Designing a minibinder for a DUF3168 protein

The target is a DUF3168 domain-containing protein from Microbacteriaceae, possibly just one domain of it. Its binding site lies mostly in loops and mixes hydrophobic residues with several arginines.

Target sequence: MGIVLASALVPTRFVDVEVLVLDFLTARIDAPVHTTVPAERPARFVRLWRNGGAAANRIVDRPQVTVEAWSTDSADAADLANRCRDLLLGAYTPMTLVRGVTEVSGPYSTPDPDTETPRYRFTVQLTVRAKR

Starting binder, 84 residues: QFITEKEGKKIFKKAAGGKDRVSVRDIIFSIYAAYAKENGEYDEFLAKDLYEEFVYLNPNMKYIYLNEVKALLLFMKILLNLDQ

The predicted pose of the binder on its target:
Amino acid sequence: MGIVLASALVPTRFVDVEVLVLDFLTARIDAPVHTTVPAERPARFVRLWRNGGAAANRIVDRPQVTVEAWSTDSADAADLANRCRDLLLGAYTPMTLVRGVTEVSGPYSTPDPDTETPRYRFTVQLTVRAKR
Amino acid sequence: QFITEKEGKKIFKKAAGGKDRVSVRDIIFSIYAAYAKENGEYDEFLAKDLYEEFVYLNPNMKYIYLNEVKALLLFMKILLNLDQ
């Protein structure tokens, strides 16, 4: 009887972190949340996407996720970004595969270059256990 | 570089304290601690994840014997992505 070297059974599949964070923020933010800019853009919404990050090993991923808050008002865009940031840094534990969240860059103003619509971006890194 | 077989057997003998076996948890944590000491900071979650993955794949193994150390090292090396 030997140790099972189940490298073929060890999941190399990590969860789609964009879906994970989308669902998390959608449940907690009073604005629409998207992974792309919608064709019919709301006046106020949050966009997010994975902008990189590498797996640490076969059982832990470290994705980096950028979050972008849009509003007609710059102060509101900043507040919305800070609310998303506070939730991810401080309230991530309902995401049971997430071991932690750390800040990569805090919110900064980056108005839409085409329309000058106010928006703020920030980036976090998640530490995520692979799903079995 | 991960823990060699010679190093792993030394860690086993210390953890065993004269017995012929070590609990799976104790030996995995001991091997990981030795690796982490030489290669960076100790990640408590990673140690726990290695142990939990072992238990998931080998649910009936409560103890590790000396002749199983080589296979255990390979198991950990694969999970840590150090076998390449």
């Amino acid at each position: 009887m030997g140790i099972v070297l189940a490298s073929a059974l060890v999941p190399t599949r990590f969860v789609d972190v964009e879906v994970l964070v989308l669902d998390f923020l959608t449940a907690r933010i009073d604005a629409p949340v998207h992974t792309t800019v919608p064709a019919e853009r709301p006046a106020r919404f949050v966009r997010l996407w994975r902008n990189g990050g590498a797996a640490a090993n076969r059982i832990v991923d470290r994705p980096q996720v950028t979050v972008e808050a849009w509003s007609t008002d710059s102060a509101d865009a900043a507040d919305l970004a800070n609310r998303c940031r506070d939730l991810l840094l401080g309230a991530y534990t309902p995401m049971t595969l997430v071991r932690g969240v750390t800040e990569v860059s805090g919110p900064y103003s980056t108005p839409d270059p085409d329309t000058e619509t106010p928006r703020y971006r920030f980036t976090v890194q998640l530490t995520v256990r692979a799903k079995r | 570089q991960f823990i060699t077989e010679k190093e792993g057997k030394k860690i086993f003998k210390k953890a065993a304290g004269g017995k012929d076996r070590v609990s799976v948890r104790d030996i995995i944590f001991s091997i990981y601690a030795a690796y982490a000491k030489e290669n960076g900071e100790y990640d408590e979650f990673l140690a726990k994840d290695l142990y939990e993955e072992f238990v998931y794949l080998n649910p009936n193994m409560k103890y590790i014997y000396l002749n199983e150390v080589k296979a255990l090292l390979l198991f950990m090396k694969i999970l840590l992505n150090l076998d390449q």

Every structure and binding outcome here comes from computation, not experiment. Each trial edits the best binder so far, called the template, and is compared with it.

1. Is the interaction likely to be reinforced by L to F at position 46 and L to Y at position 74? No, it is likely left about as is. With or without these aromatic rings in helices 3 and 4, the binder cannot be placed reliably on the target, so there are no contacts to interpret. The starting design remains the template.

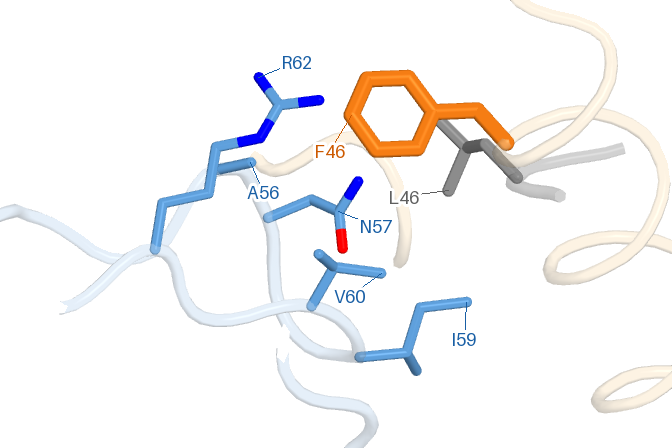
L to F at position 46, with the old side chain gray, the new one orange, and target A56, N57, I59, V60 and R62 blue. Here and below, any dashes link polar atoms that lie close in one sampled model; some don't hold up in repeat predictions, and the text doesn't count them.

2. Is the predicted effect of L to N at position 57 and A to N at position 71 enhancing, neutral or detrimental? Enhancing. The binder now takes a definite position. Its N57, in helix 3, lies against target V4 and L9 and hydrogen-bonds to the backbone of target V10, which a leucine side chain cannot do. Its N71, in helix 4, meets target I3 and L5. Either edit or both could be responsible, and both enter the template.

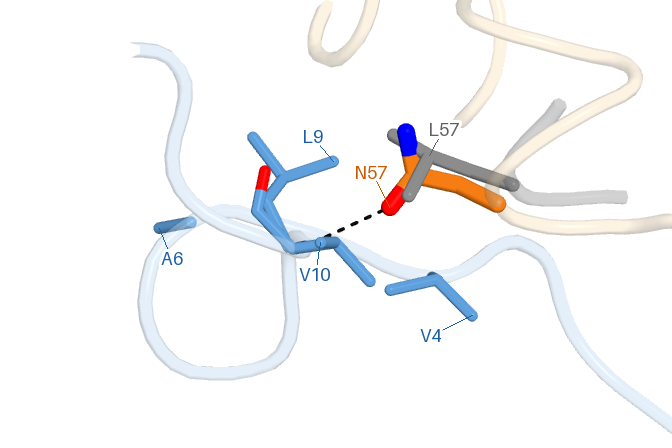
L to N at position 57, with target V4, A6, L9 and V10.

3. Is modelled binding worse or better with I to Y at position 64 and I to V at position 78? Far worse. In the template, loop residue I64 only grazes target I3, while I78 in helix 4 rests on target A6 and R58. With one enlarged and the other shortened, no dependable complex emerges. Their effects cannot be separated, and neither is kept.

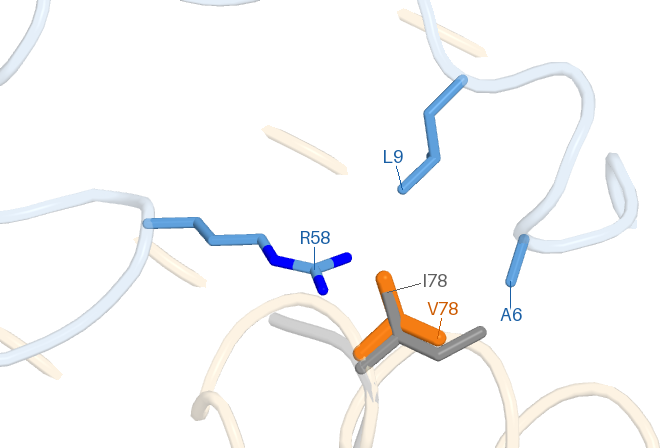
I to V at position 78, with target A6, L9 and R58.

4. What is L to M at position 79 likely to do to binding? Likely enhance it. This helix 4 residue keeps its backbone-to-backbone hydrogen bond with target R58 and its contact with target I59, and now packs against R58 too. Flexible, unbranched methionine may fit better along the arginine's hydrocarbon stem. Binder L50 also reaches target I59, although binder F75 and I78 lose target I3 and A6, respectively. M79 joins the template.

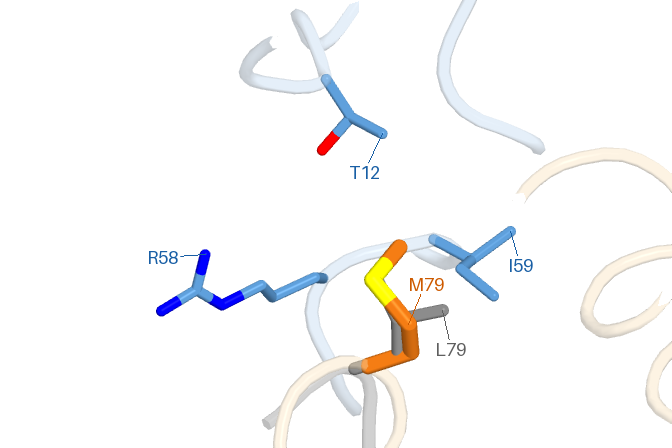
L to M at position 79, with target T12, R58 and I59.

5. Should E to Q at position 52 and E to M at position 53 be carried forward? No, they are predicted to undermine binding severely. Both helix 3 glutamates form salt bridges with target R129, and E53 also pairs with target R132 and touches target I59. The neutral replacements leave the binder's placement uncertain, suggesting that these arginines need an acidic partner at one or both positions.

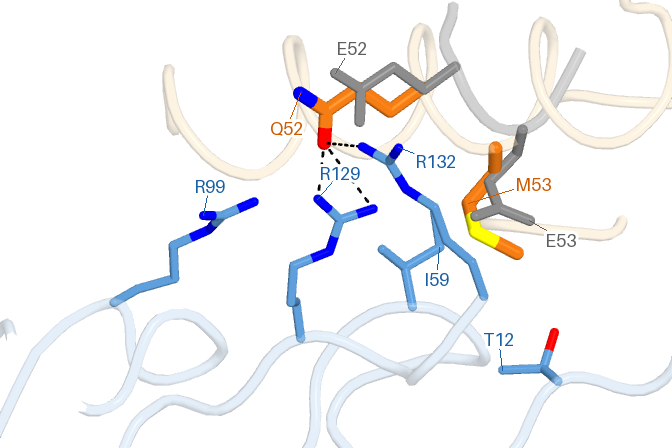
E to Q at position 52 and E to M at position 53, with target I59, R129 and R132.

6. Is I to T at position 78 likely to harm binding? No, it is likely beneficial. Isoleucine touches target L9 and R58, whereas threonine here touches only R58. A smaller, more polar side chain may be a better neighbor for a charged residue, but the contacts alone do not explain the gain. The template takes on T78.

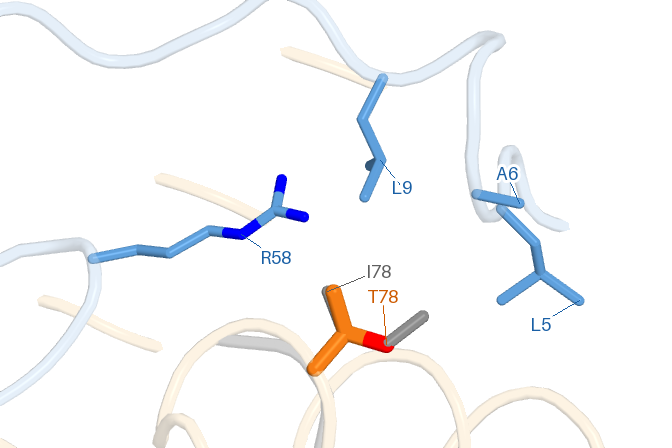
I to T at position 78, with target L5, A6, L9 and R58.

7. Is F to Y at position 75 likely to reinforce the interaction? No, it likely undermines it badly. Binder F75, in helix 4, sits against target L9. Tyrosine adds only a hydroxyl, yet the complex loses its well-defined arrangement, perhaps because a polar group is costly to bury on this hydrophobic surface. F75 stays.

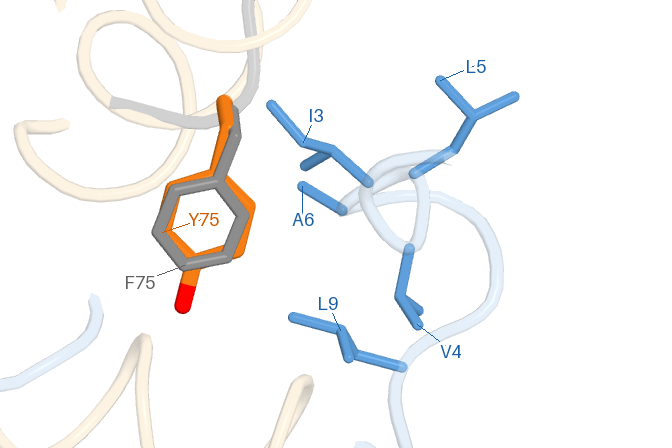
F to Y at position 75, with target I3, L5 and L9.

8. Would N to V at position 57 be enhancing, neutral or detrimental for computed affinity? Strongly detrimental. The binder's asparagine touches target L9 and hydrogen-bonds to the target V10 backbone. Valine has no side-chain amide to make that bond and holds no lasting contact. Binder E52, Y56 and F75 also lose target R129, V10 and L9, respectively, so the asparagine may help align the wider interface. It is retained.

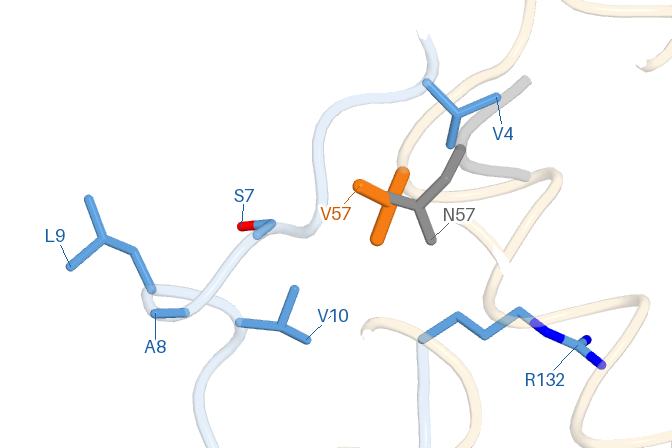
N to V at position 57, with target V4, L9 and V10.

9. Is predicted binding worse or better with F to L at position 54? Much worse. The ring reaches from helix 3 to target I3, while leucine makes no persistent contact, and the salt bridge from binder E52 to target R129 disappears. Hydrophobic character seems insufficient without the ring's size and reach. The template keeps F54.

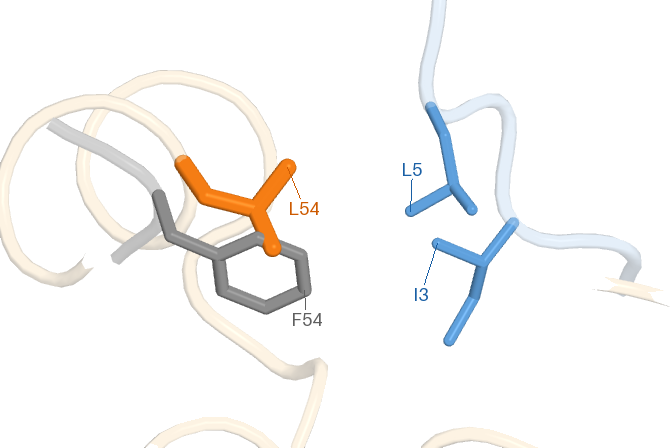
F to L at position 54, with target I3 and L5.

10. What is M to Y at position 79 likely to do to binding? Likely diminish it greatly. Tyrosine preserves the backbone hydrogen bond and the packing on target R58 and I59. It even adds target L9, while binder F75 gains target I3. These contacts do not account for the loss, though a bulky, rigid ring may fit less comfortably than methionine. M79 remains.

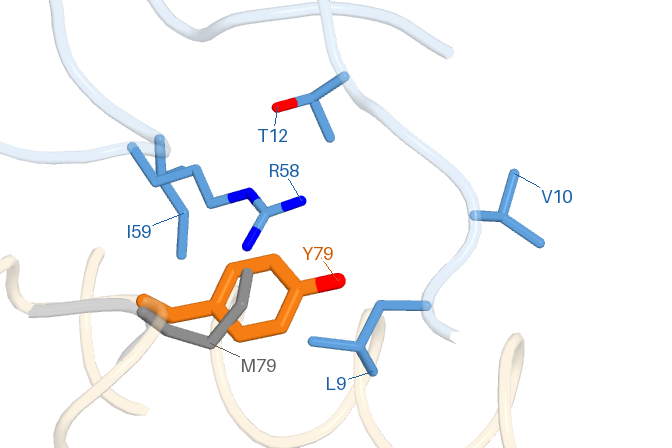
M to Y at position 79, with target L9, R58 and I59.

11. Should L to M at position 46 and K to E at position 48 go into the template? Yes, together they are predicted to boost binding. Both lie in helix 3. Residue 46 only brushes target N57, I59 and V60 before and after, and residue 48 has no stable partner in either form. The contacts offer no explanation, but a more negative helix might suit the arginine-rich site, or methionine might fit subtly better.

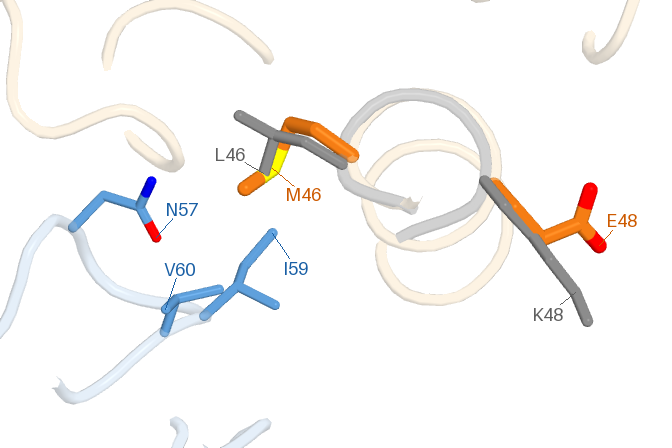
L to M at position 46 and K to E at position 48, with target N57, I59 and V60.

12. Is T to I at position 78 likely to be harmful to binding? Yes, likely very harmful. In the current template, T78 touches target L9 and R58. Restoring isoleucine trades target L9 for L5. Binder Y56 and N57 lose their hold on target V10, and binder M79 stops packing against target R58. The larger side chain may push the interface out of alignment, so T78 stays.

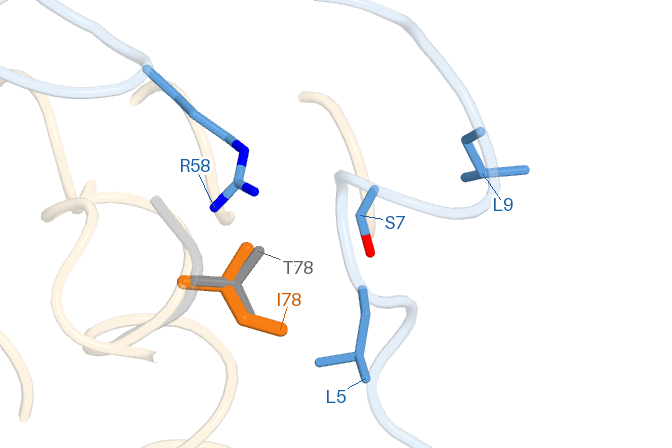
T to I at position 78, with target L5, L9 and R58.

13. Is the interaction likely to be reinforced by M to I at position 61? No, it is likely much the same. Either side chain at this loop position rests on target I3, which suggests some freedom in the shape of the hydrophobic group. The template keeps M61.

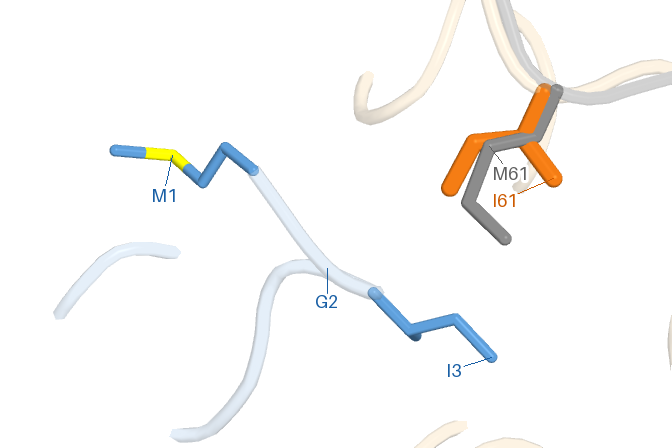
M to I at position 61, with target M1, G2 and I3.

14. Is M to T at position 46 expected to be enhancing, neutral or detrimental for affinity? Highly detrimental. Methionine's light touch on target N57, I59 and V60 is gone with the shorter, polar threonine. So faint a contact hardly explains so large a drop. Threonine's branching near the backbone may also suit helix 3 less well than methionine or leucine does. M46 is retained.

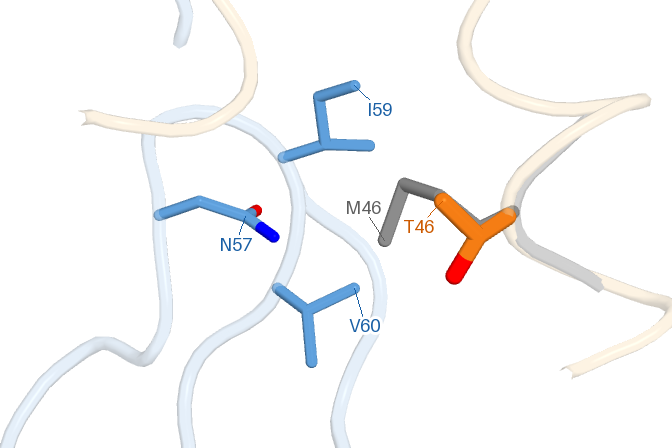
M to T at position 46, with target N57, I59 and V60.

15. Is computed binding worse or better with M to Q at position 79 and L to F at position 80? Far worse. Glutamine keeps the backbone bond to target R58 and adds a hydrogen bond to the target L5 backbone, but gives up packing on target R58 and I59. Next to it in helix 4, L80 skims target A56 and N57, and F80 only the latter. Binder N57 shifts from target L9 and V10 to V4, binder N71 loses target L5, and binder N58 and F75 gain target I3. The new contacts apparently fail to replace the old. Neither edit can be blamed alone, and both are dropped.

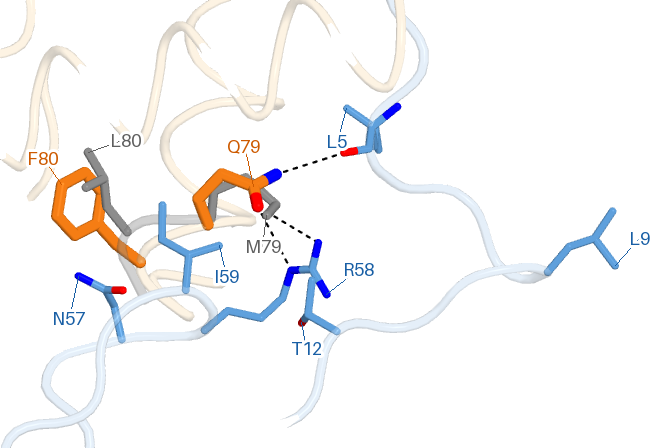
M to Q at position 79 and L to F at position 80, with target L5, N57, R58 and I59.

16. What are F to E at position 45 and N to V at position 58 likely to do to binding? Likely diminish it sharply. In helix 3, E45 still lies against target R99 and adds a salt bridge to it. In the loop, binder N58 packs against target V4 and hydrogen-bonds to its backbone, whereas V58 merely grazes target I3 and V4. Binder E68 gains target M1, but binder N71 and T78 lose target L5 and L9, respectively. The missing hydrogen bond may outweigh the new charge pair, although neither edit is tested alone. The template is unchanged.

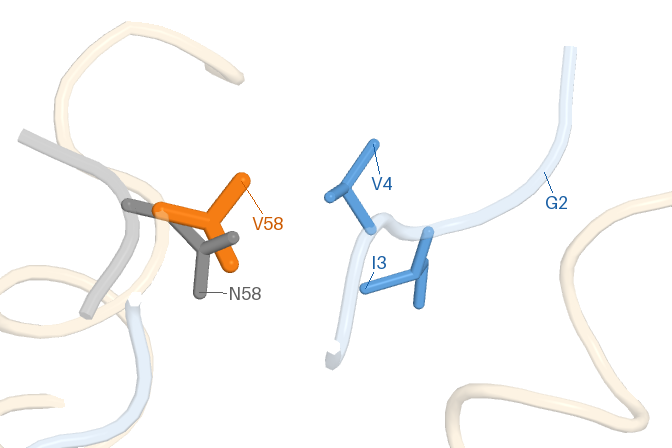
N to V at position 58, with target G2, I3 and V4.

17. Should E to K at position 68 and F to Y at position 75 be carried forward? No, they are predicted to weaken binding greatly. In helix 4, E68 brushes target I3, and K68 makes similarly faint contact with target M1, G2 and I3. Residue 75 moves from target L9 to I3. Binder Y56 and N57 lose their interactions with target V10, and binder N71 loses target L5, while binder M46, E53 and M61 gain packing on target V60, R129 and G2, respectively. Trial 7 makes tyrosine the likelier cause, leaving lysine's effect unknown.

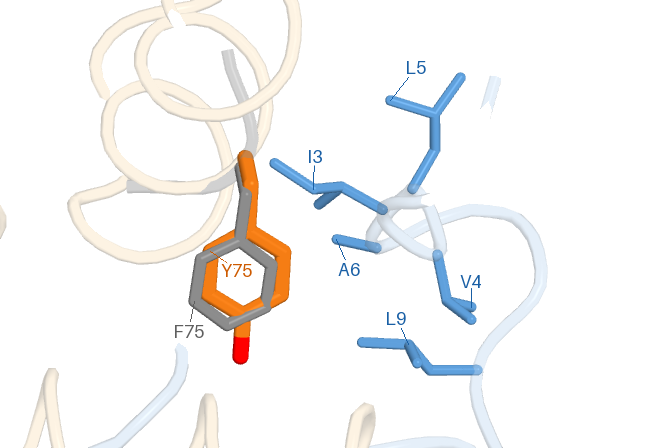
F to Y at position 75, with target I3, V4, L5, A6 and L9.

The best design is the template from trial 11. It carries M46, E48, N57, N71, T78 and M79, has a confidently modelled interface, and is predicted to bind far better than the start.

Final sequence: QFITEKEGKKIFKKAAGGKDRVSVRDIIFSIYAAYAKENGEYDEFMAEDLYEEFVYNNPNMKYIYLNEVKNLLLFMKTMLNLDQ

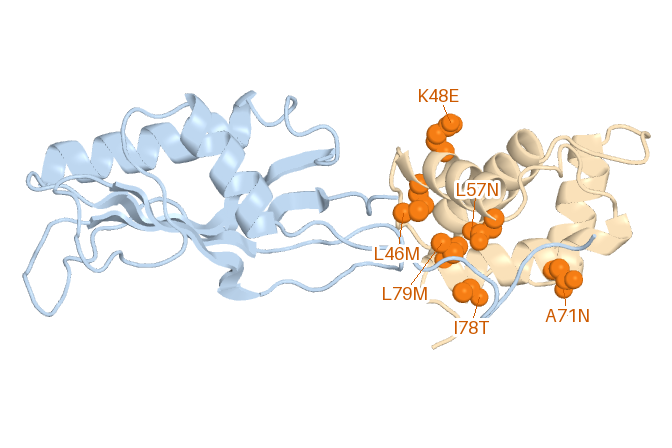
The final complex, with the target pale blue, the binder pale orange, and side chains that differ from the start as orange spheres.

The predictions favor a binder that hydrogen-bonds to the backbone of the target's N-terminal loop while covering its hydrophobic side chains. Binder asparagines 57 and 58 supply the bonds, to target V10 and V4. Binder F54, M61, N71, L74 and F75 cover target I3, L5 and L9, with phenylalanine preferred at 54 and 75 and isoleucine tolerated at 61.

Facing target R99, R129 and R132, they favor an acidic helix, here binder D49, E52 and E53 flanked by the rings of F45 and Y56. Around target R58 and I59, they favor a small threonine at binder position 78 and flexible methionines at 79 and, less certainly, 46.

They argue against neutralizing the binder's 52 and 53 pair, valine at 57 and probably 58, shorter side chains at 46 or 54, isoleucine at 78, and tyrosine at 75 or 79, even where an edit adds contacts.